# Side-chain changes at a nanobody interface with ubiquitin carboxyl-terminal hydrolase 7

A phenylalanine in the C-terminal tail marked the site on ubiquitin carboxyl-terminal hydrolase 7 (USP7) examined here, beside a loop bearing an aspartate and a tyrosine. The binder was a 123-residue nanobody, numbered sequentially rather than by an antibody scheme. All complexes were modeled, and all binding outcomes were predicted from them rather than measured.

Target sequence: MTVPFFDCSDLFHRVDVTFCDKTIPTDAGFTIELSLKMNYDQMAHAVAQRLNTDPYLLQFFKTTNYRDGPGAALRCTYEGTLRELLVPVKARQPKKIYYQQVDFSSTV

Starting nanobody: QVQLVETGGGLVQAGGSLRLSCVASGGTSSIGIRGWFRQAPGKERDFVAGISIRYGTTYYQDSVKGRFTISRDNAKNTVYLQMNSLKPEDTAVYYCKALRRDLGPTPEYYDVWGRGTLVTVSS

Backbone model:
Amino acid sequence: MTVPFFDCSDLFHRVDVTFCDKTIPTDAGFTIELSLKMNYDQMAHAVAQRLNTDPYLLQFFKTTNYRDGPGAALRCTYEGTLRELLVPVKARQPKKIYYQQVDFSSTV
Amino acid sequence: QVQLVETGGGLVQAGGSLRLSCVASGGTSSIGIRGWFRQAPGKERDFVAGISIRYGTTYYQDSVKGRFTISRDNAKNTVYLQMNSLKPEDTAVYYCKALRRDLGPTPEYYDVWGRGTLVTVSS
């Protein structure tokens, strides 16, 4: 290996992301430190561990640039990284991603 | 379109065992959550157990923990419910459910149900 910092490069690509439940108005959410290099599956798994649920039961939503709220649903076939999902926010606002949970045990 | 077929129901004495099978066909049956619900006569359909097809994580209703085990064989697109130490209260029609996600412009979750298999536990 000619660049030892590649093994440590995740330290320079770490970001705090706040995940807010789309269905709870003004949800403060929770914050996870993630790598900007994560793909969809890695992000979904990390959030599912924090929520003690299954990644398949989570649906994520892009954040709108002008309203700081949930935008279009993110497809699980998304091929980009977390970096491309995070929109620029005002300097004093956390980076946010919205989610929704689905309950398998419900009959309705 | 995904279709679910349950087998393995029948009559068994209390304390006995049965293994239910849910075979999925059509669609991308290797993705999603699958599980079992049951409905006794005159009662609402009730959750029994679920399993993540991709990750293998299992979920159980408290009343069946320790007696029932859900498992999967992804090569056969099949989910099993091993039911041990059966009680008359376990008598019900057992339904397989799959939870699927539509990946269109406005993705939505939807349920797929089997037709059910009757389990009768006699005292």

In the starting design, the first lead, binder Ile33, Phe37, Phe47, Lys97 and Leu99 surrounded target Phe104. CDR2 faced target Asp41, Asp54 and Pro55, while CDR3 crossed target Tyr56 toward Arg75. Each change below was made in the binder.

## Glycine 32 to alanine

Changing glycine 32 to alanine was expected to make binding weaker than in the current lead. This CDR1 glycine had only grazed target Tyr56, yet one added methyl group left the mutant without a reliable binding pose.

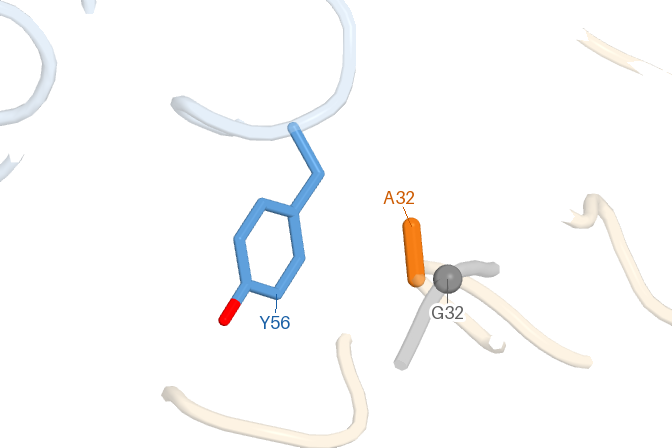
Glycine 32 to alanine near target Tyr56, with the old side chain gray, the new one orange and target residues blue. Throughout, dashed lines are the polar contacts of just the one model drawn; the text counts only contacts that most of the models share.

## Glycine 32 to tyrosine

Glycine 32 to tyrosine was predicted to weaken binding greatly, and again no dependable complex emerged. Since small and large replacements both fared poorly, the position may have lacked room or required a backbone shape peculiar to glycine.

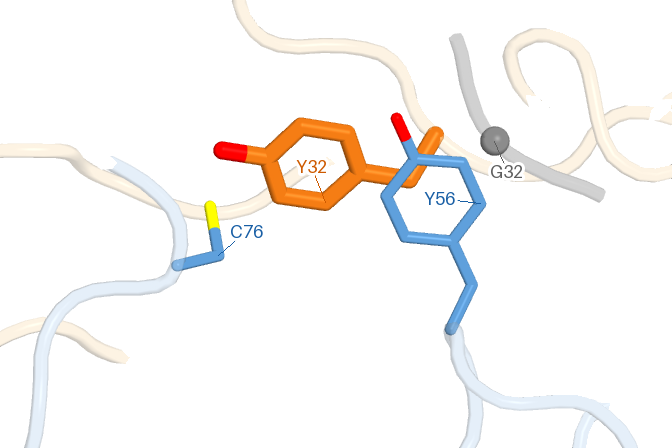
Glycine 32 to tyrosine, with target Tyr56 and Cys76.

## Isoleucine 33 to alanine, tyrosine 55 to phenylalanine, arginine 101 to lysine

Given these three changes, the binder was predicted to bind far worse. In the current lead, binder Ile33 lay against target Asp54, Tyr56, Leu57 and Phe104, binder Tyr55 against target Pro55, and binder Arg101 hydrogen-bonded to the target backbone. The mutant could not be placed with confidence, and no single change could be blamed.

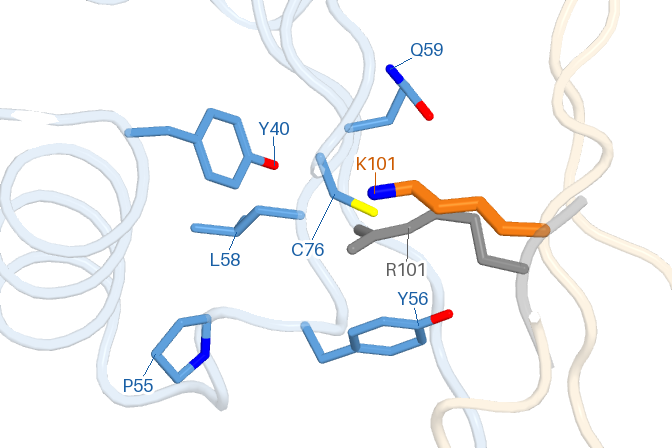
Arginine 101 to lysine, with target Tyr56, Leu58 and Cys76.

## Serine 52 to asparagine

With serine 52 changed to asparagine, modeled binding was much stronger than in the current lead. The longer CDR2 side chain kept the hydrogen bond to target Asp54 and also packed against it. Binder Tyr55 traded target Pro55 for His45, while binder Tyr59 and Tyr109 gained packing on target Asp54 and Leu57, respectively. The amide may therefore have seated the whole loop better. This mutant became the lead.

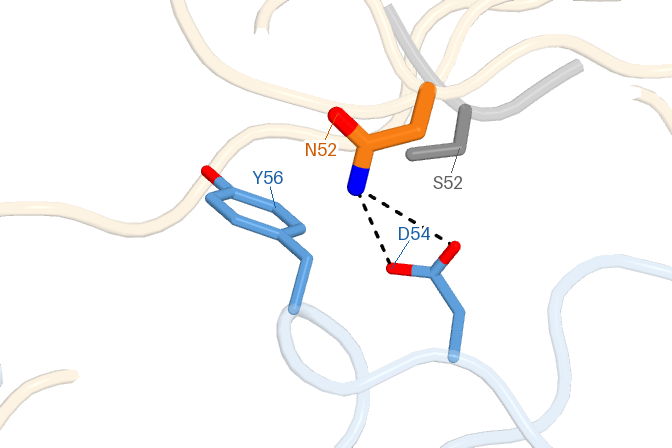
Serine 52 to asparagine, with target Asp54 and Tyr56.

## Proline 107 to valine

After the change of proline 107 to valine, predicted affinity held roughly steady. The CDR3 backbone hydrogen bond to target Gln59 survived, and valine added packing on that residue without evident benefit. Proline was retained.

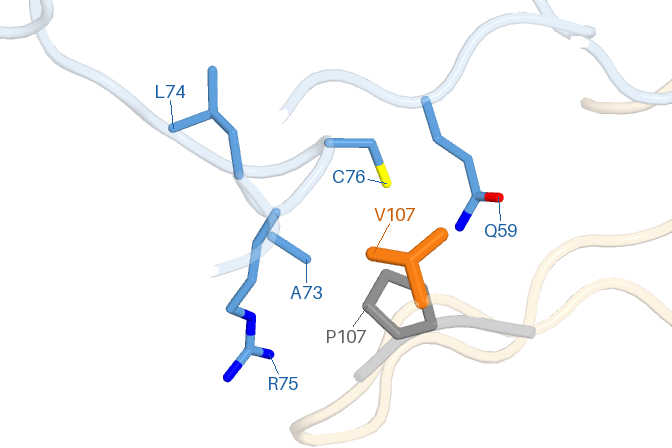
Proline 107 to valine, with target Gln59, Ala73 and Arg75.

## Threonine 57 to tyrosine

Threonine 57 to tyrosine seemed to help binding in the model. Threonine had merely brushed target Asp54, whereas tyrosine packed on target His45 and Pro55 and hydrogen-bonded to the histidine. A long aromatic side chain with a polar tip apparently suited this CDR2 position, and it was carried forward.

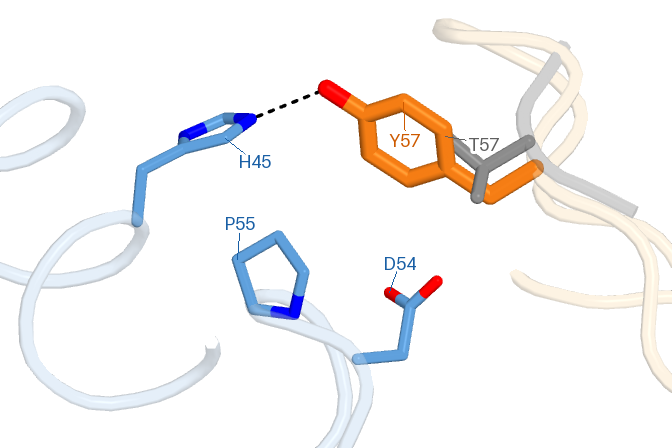
Threonine 57 to tyrosine, with target His45, Asp54 and Pro55.

## Tyrosine 57 to asparagine

The tyrosine 57 to asparagine mutant was expected to bind more weakly than the current lead. It lost the hydrogen bond and packing, leaving only glancing contact with target His45, Asp54 and Pro55. Polarity without reach was apparently insufficient.

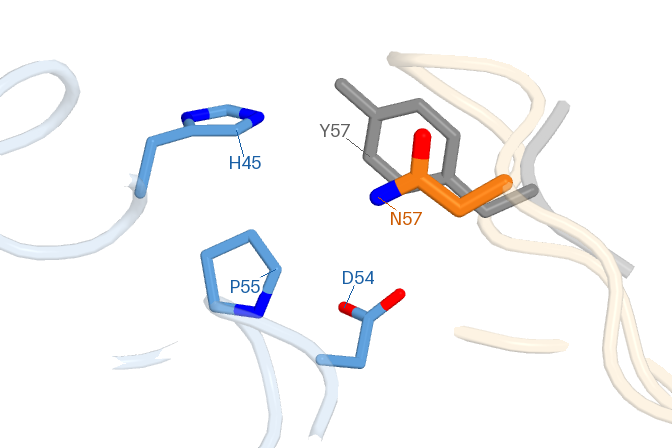
Tyrosine 57 to asparagine, with target His45, Asp54 and Pro55.

## Tyrosine 109 to proline

Tyrosine 109 to proline was predicted to leave binding essentially unchanged. The CDR3 tyrosine had hydrogen-bonded to the backbone of target Tyr56 and Leu58 and packed widely, whereas proline kept only target Val102. New contacts may have compensated: binder Arg54 formed a salt bridge with target Asp41, and binder Asp102 engaged target Arg75 and Cys76. The lead did not change.

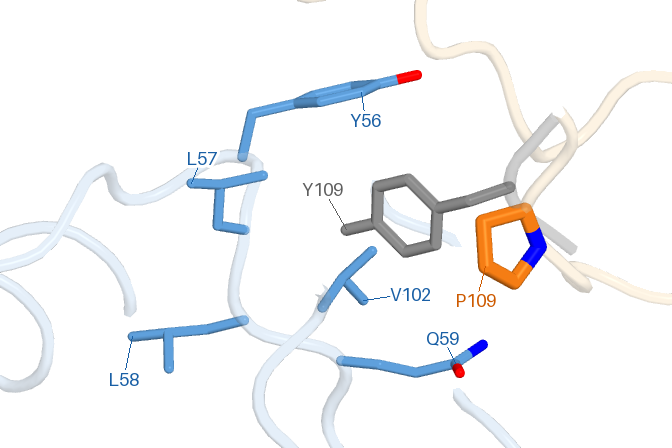
Tyrosine 109 to proline, with target Tyr56, Leu58 and Val102.

## Glycine 50 to arginine, tyrosine 109 to proline, aspartate 111 to asparagine

Given these changes, the binder was predicted to bind better. Where the CDR2 glycine had scarcely met target Phe104, arginine packed on target Leu57 and Phe104 and formed a salt bridge with Asp54, which binder Tyr59 released. Binder Pro109 behaved as before, and position 111 stayed marginal to target Val108. The arginine offered the most plausible explanation, although it was not tested alone. All three changes were carried forward.

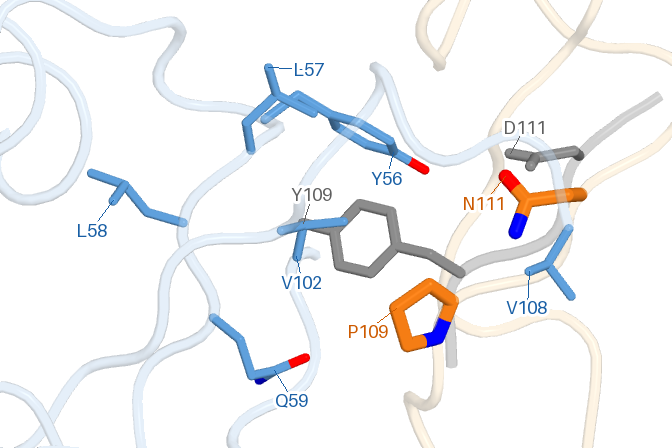
Tyrosine 109 to proline and aspartate 111 to asparagine, with target Tyr56, Val102 and Val108.

## Arginine 34 to isoleucine

With arginine 34 changed to isoleucine, modeled binding was about as strong as in the current lead. Both CDR1 side chains only skimmed target Phe104. CDR2 gained packing on target Tyr56 while binder Arg101 lost its hydrogen bonds, perhaps an even exchange. The change was not adopted.

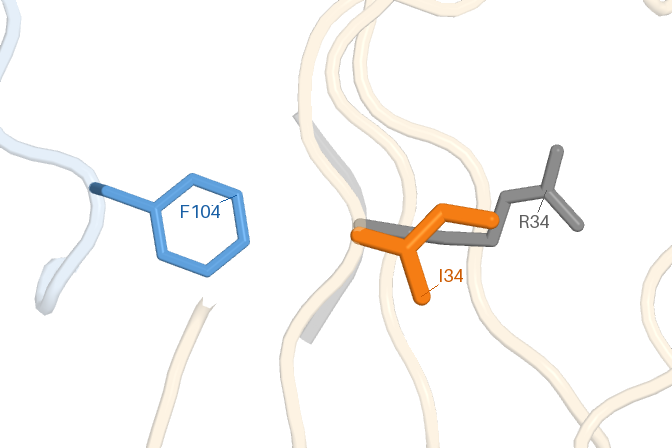
Arginine 34 to isoleucine, with target Phe104.

## Tyrosine 55 to histidine, arginine 100 to methionine, threonine 106 to valine

With these changes, predicted affinity decreased. Like the tyrosine, binder His55 hydrogen-bonded to target Asp41 and packed on His45, but it no longer packed on the aspartate. Binder position 100 remained peripheral to target Tyr56, and position 106 lost its faint contact with target Arg75. These modest differences did not single out a cause.

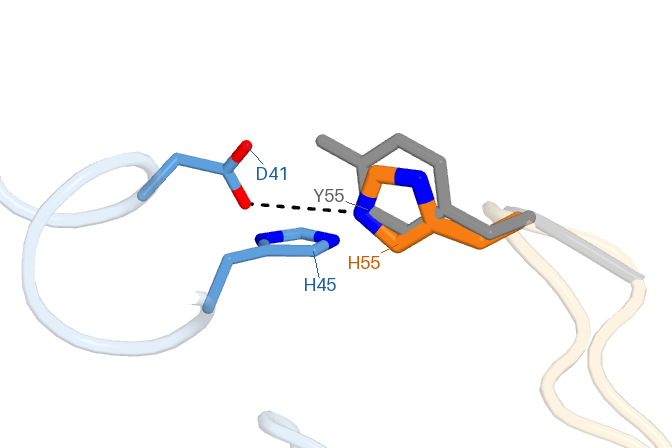
Tyrosine 55 to histidine, with target Asp41 and His45.

## Arginine 50 to glycine, tyrosine 57 to phenylalanine, aspartate 102 to leucine

This combination seemed to hurt modeled binding badly. Binder Gly50 gave up the salt bridge to target Asp54 and the neighboring packing. Binder Phe57, lacking a hydroxyl, lost the hydrogen bond and most contact with target His45. Binder Leu102 packed on target Gln59 but could not replace the aspartate's salt bridge to target Arg75. Any of these losses could have contributed.

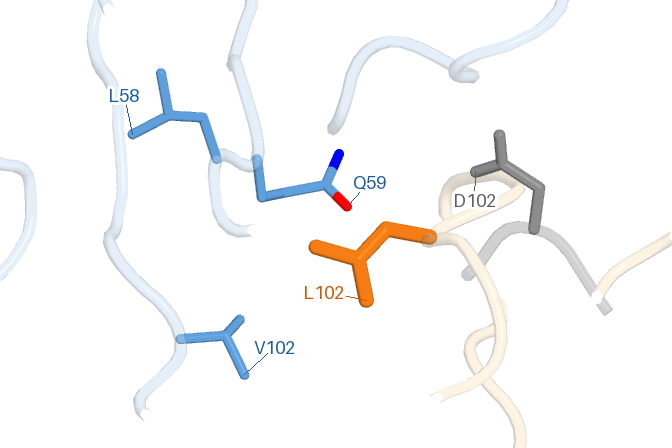
Aspartate 102 to leucine, with the old binder laid onto the new pose beside target Leu58, Gln59 and Val102.

## Arginine 50 to glycine, asparagine 52 to serine, tyrosine 57 to threonine

This mutant was expected to bind far more weakly than the current lead. Restoring the original CDR2 kept a hydrogen bond from binder position 52 to target Asp54, but removed the salt bridge and the contacts with target His45. Binder Pro109 and Asn111 remained, so they were apparently unable to sustain the improvement themselves.

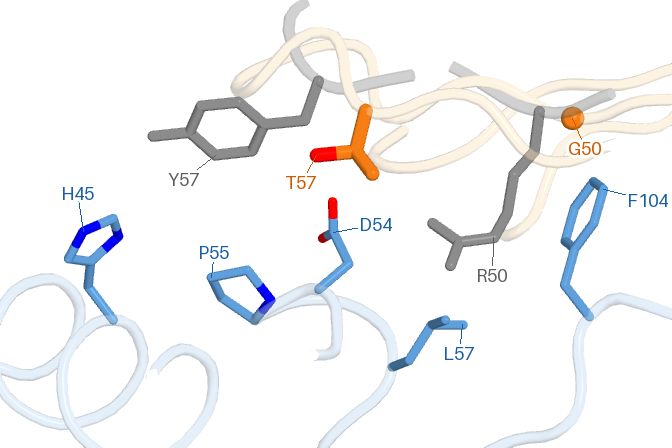
Arginine 50 to glycine and tyrosine 57 to threonine, with target His45, Asp54 and Phe104.

## Arginine 101 to asparagine

Arginine 101 to asparagine was predicted to make little difference to binding. Of the CDR3 arginine's contacts with target Tyr56, Leu58 and Gln59, only a hydrogen bond to the Tyr56 backbone remained. Binder Asn52, Arg54 and Tyr55 gained packing on that tyrosine, possibly offsetting the loss. Arginine was retained.

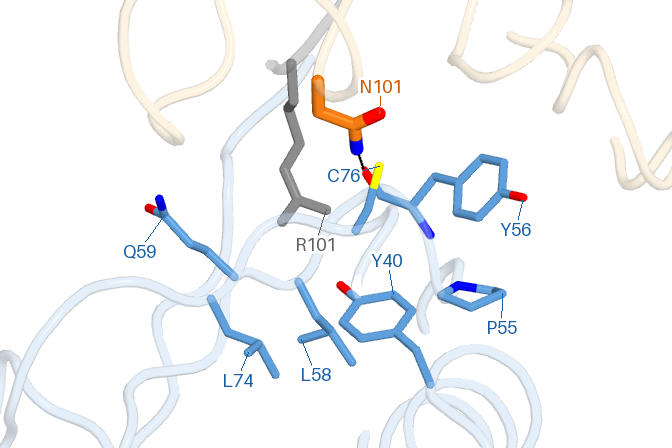
Arginine 101 to asparagine, with target Tyr56, Leu58 and Gln59.

## Isoleucine 33 to threonine, tyrosine 55 to phenylalanine, proline 109 to isoleucine

Given these changes, the binder was expected to bind much worse, and no credible pose was found. They altered the binder's packing around target Leu57 and Phe104, its hydrogen bond to target Asp41 and its contact with target Val102, respectively. Shrinking binder Ile33 was a reasonable suspect, but both mutants that did so also carried Phe55.

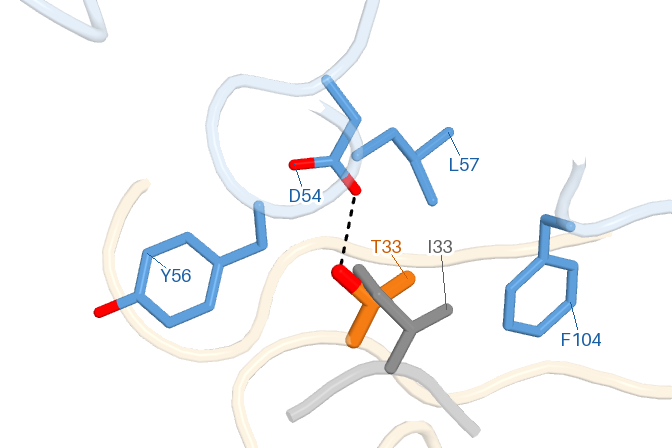
Isoleucine 33 to threonine, with target Tyr56, Leu57 and Phe104.

## Tyrosine 57 to threonine

With tyrosine 57 changed to threonine, modeled binding was weaker than in the current lead. Threonine hydrogen-bonded to target Asp54 but abandoned His45 and Pro55, and binder Tyr55 lost its hydrogen bond to target Asp41. Another bond to Asp54 seemed a poor substitute for the tyrosine's contacts.

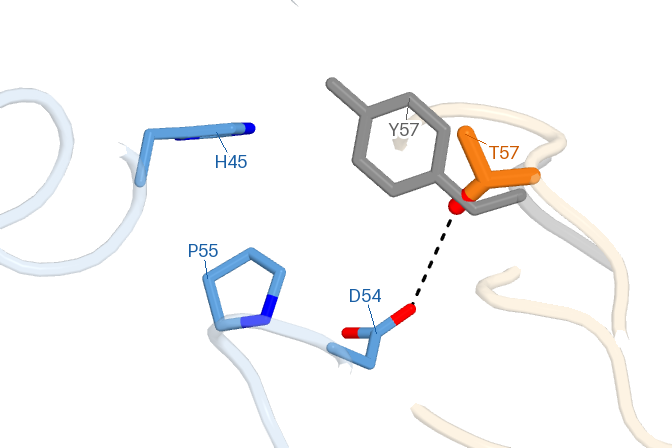
Tyrosine 57 to threonine, with target His45, Asp54 and Pro55.

## Glycine 35 to leucine, leucine 99 to isoleucine, arginine 101 to leucine

After these changes, predicted affinity stayed about level. Binder Leu35 and Ile99 both packed on target Phe104, but binder Ile33 and Lys97 ceased to, suggesting that contact was merely redistributed. Binder Leu101 lay against target Tyr56 and Cys76 without the arginine's hydrogen bonds. None of the changes was kept.

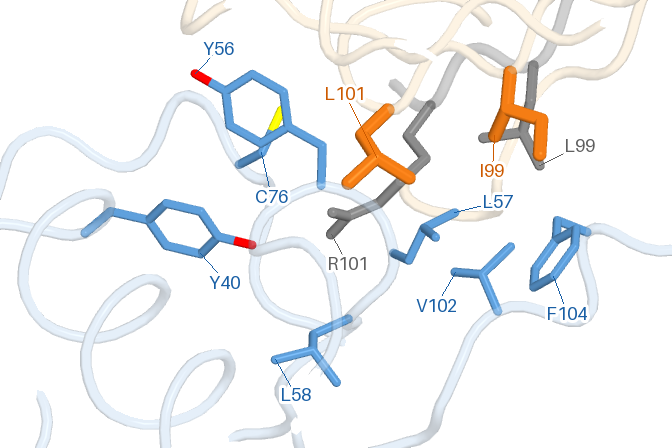
Arginine 101 to leucine and leucine 99 to isoleucine, with target Tyr56, Cys76 and Phe104.

## Tyrosine 55 to leucine

Tyrosine 55 to leucine seemed to hurt binding in the model. The CDR2 tyrosine had hydrogen-bonded to target Asp41 and packed on Asp41 and His45, whereas leucine only grazed target Pro55. A purely aliphatic side chain was probably ill suited to this polar helix face.

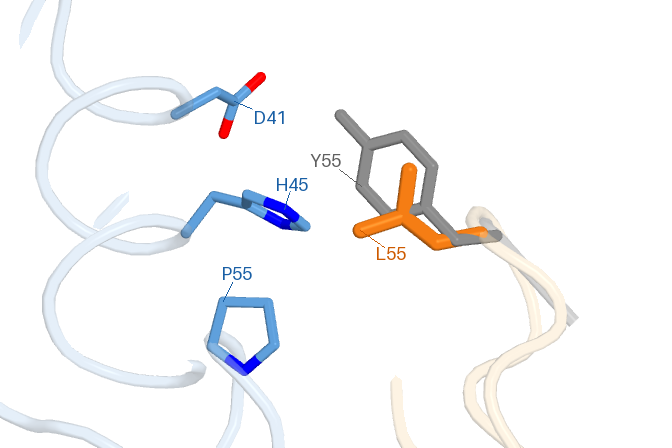
Tyrosine 55 to leucine, with target Asp41, His45 and Pro55.

## The final design and the preferences of the site

The best design carried glycine 50 to arginine, serine 52 to asparagine, threonine 57 to tyrosine, tyrosine 109 to proline and aspartate 111 to asparagine. Its interface was modeled with confidence, and it was predicted to bind far better than the starting nanobody.

Final nanobody: QVQLVETGGGLVQAGGSLRLSCVASGGTSSIGIRGWFRQAPGKERDFVARINIRYGYTYYQDSVKGRFTISRDNAKNTVYLQMNSLKPEDTAVYYCKALRRDLGPTPEPYNVWGRGTLVTVSS

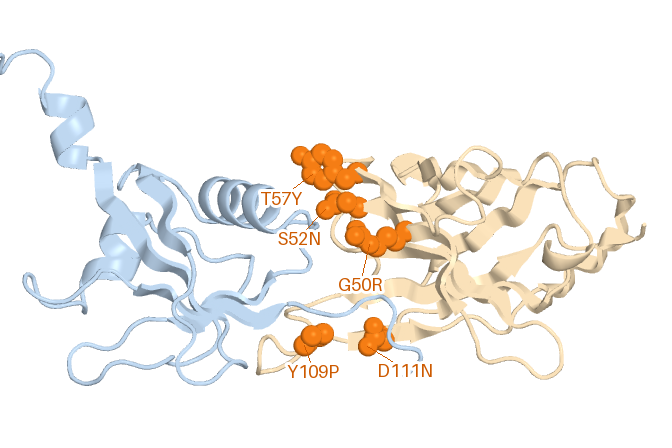
The final complex, with the target pale blue, the binder pale orange and side chains differing from the start as orange spheres.

The predictions favored a binder that enclosed target Phe104 with hydrophobic Ile33, Phe37, Phe47 and Leu99, while its Lys97 hydrogen-bonded to the tail's backbone. The clearest gains lay in CDR2: an amide at position 52 against target Asp54, probably helped by arginine at 50, and tyrosine at 57 reaching target His45 and Pro55. Tyrosine was also preferred at binder position 55, facing target Asp41. Binder Asp102 complemented target Arg75, although its contribution was never isolated.

Binder positions 34, 101, 107 and 109 tolerated the single changes tried, even where contacts were lost. The predictions argued against adding a side chain at binder position 32, replacing either CDR2 tyrosine at 55 or 57 with a residue lacking its ring and hydroxyl together, and, less certainly, shrinking binder Ile33.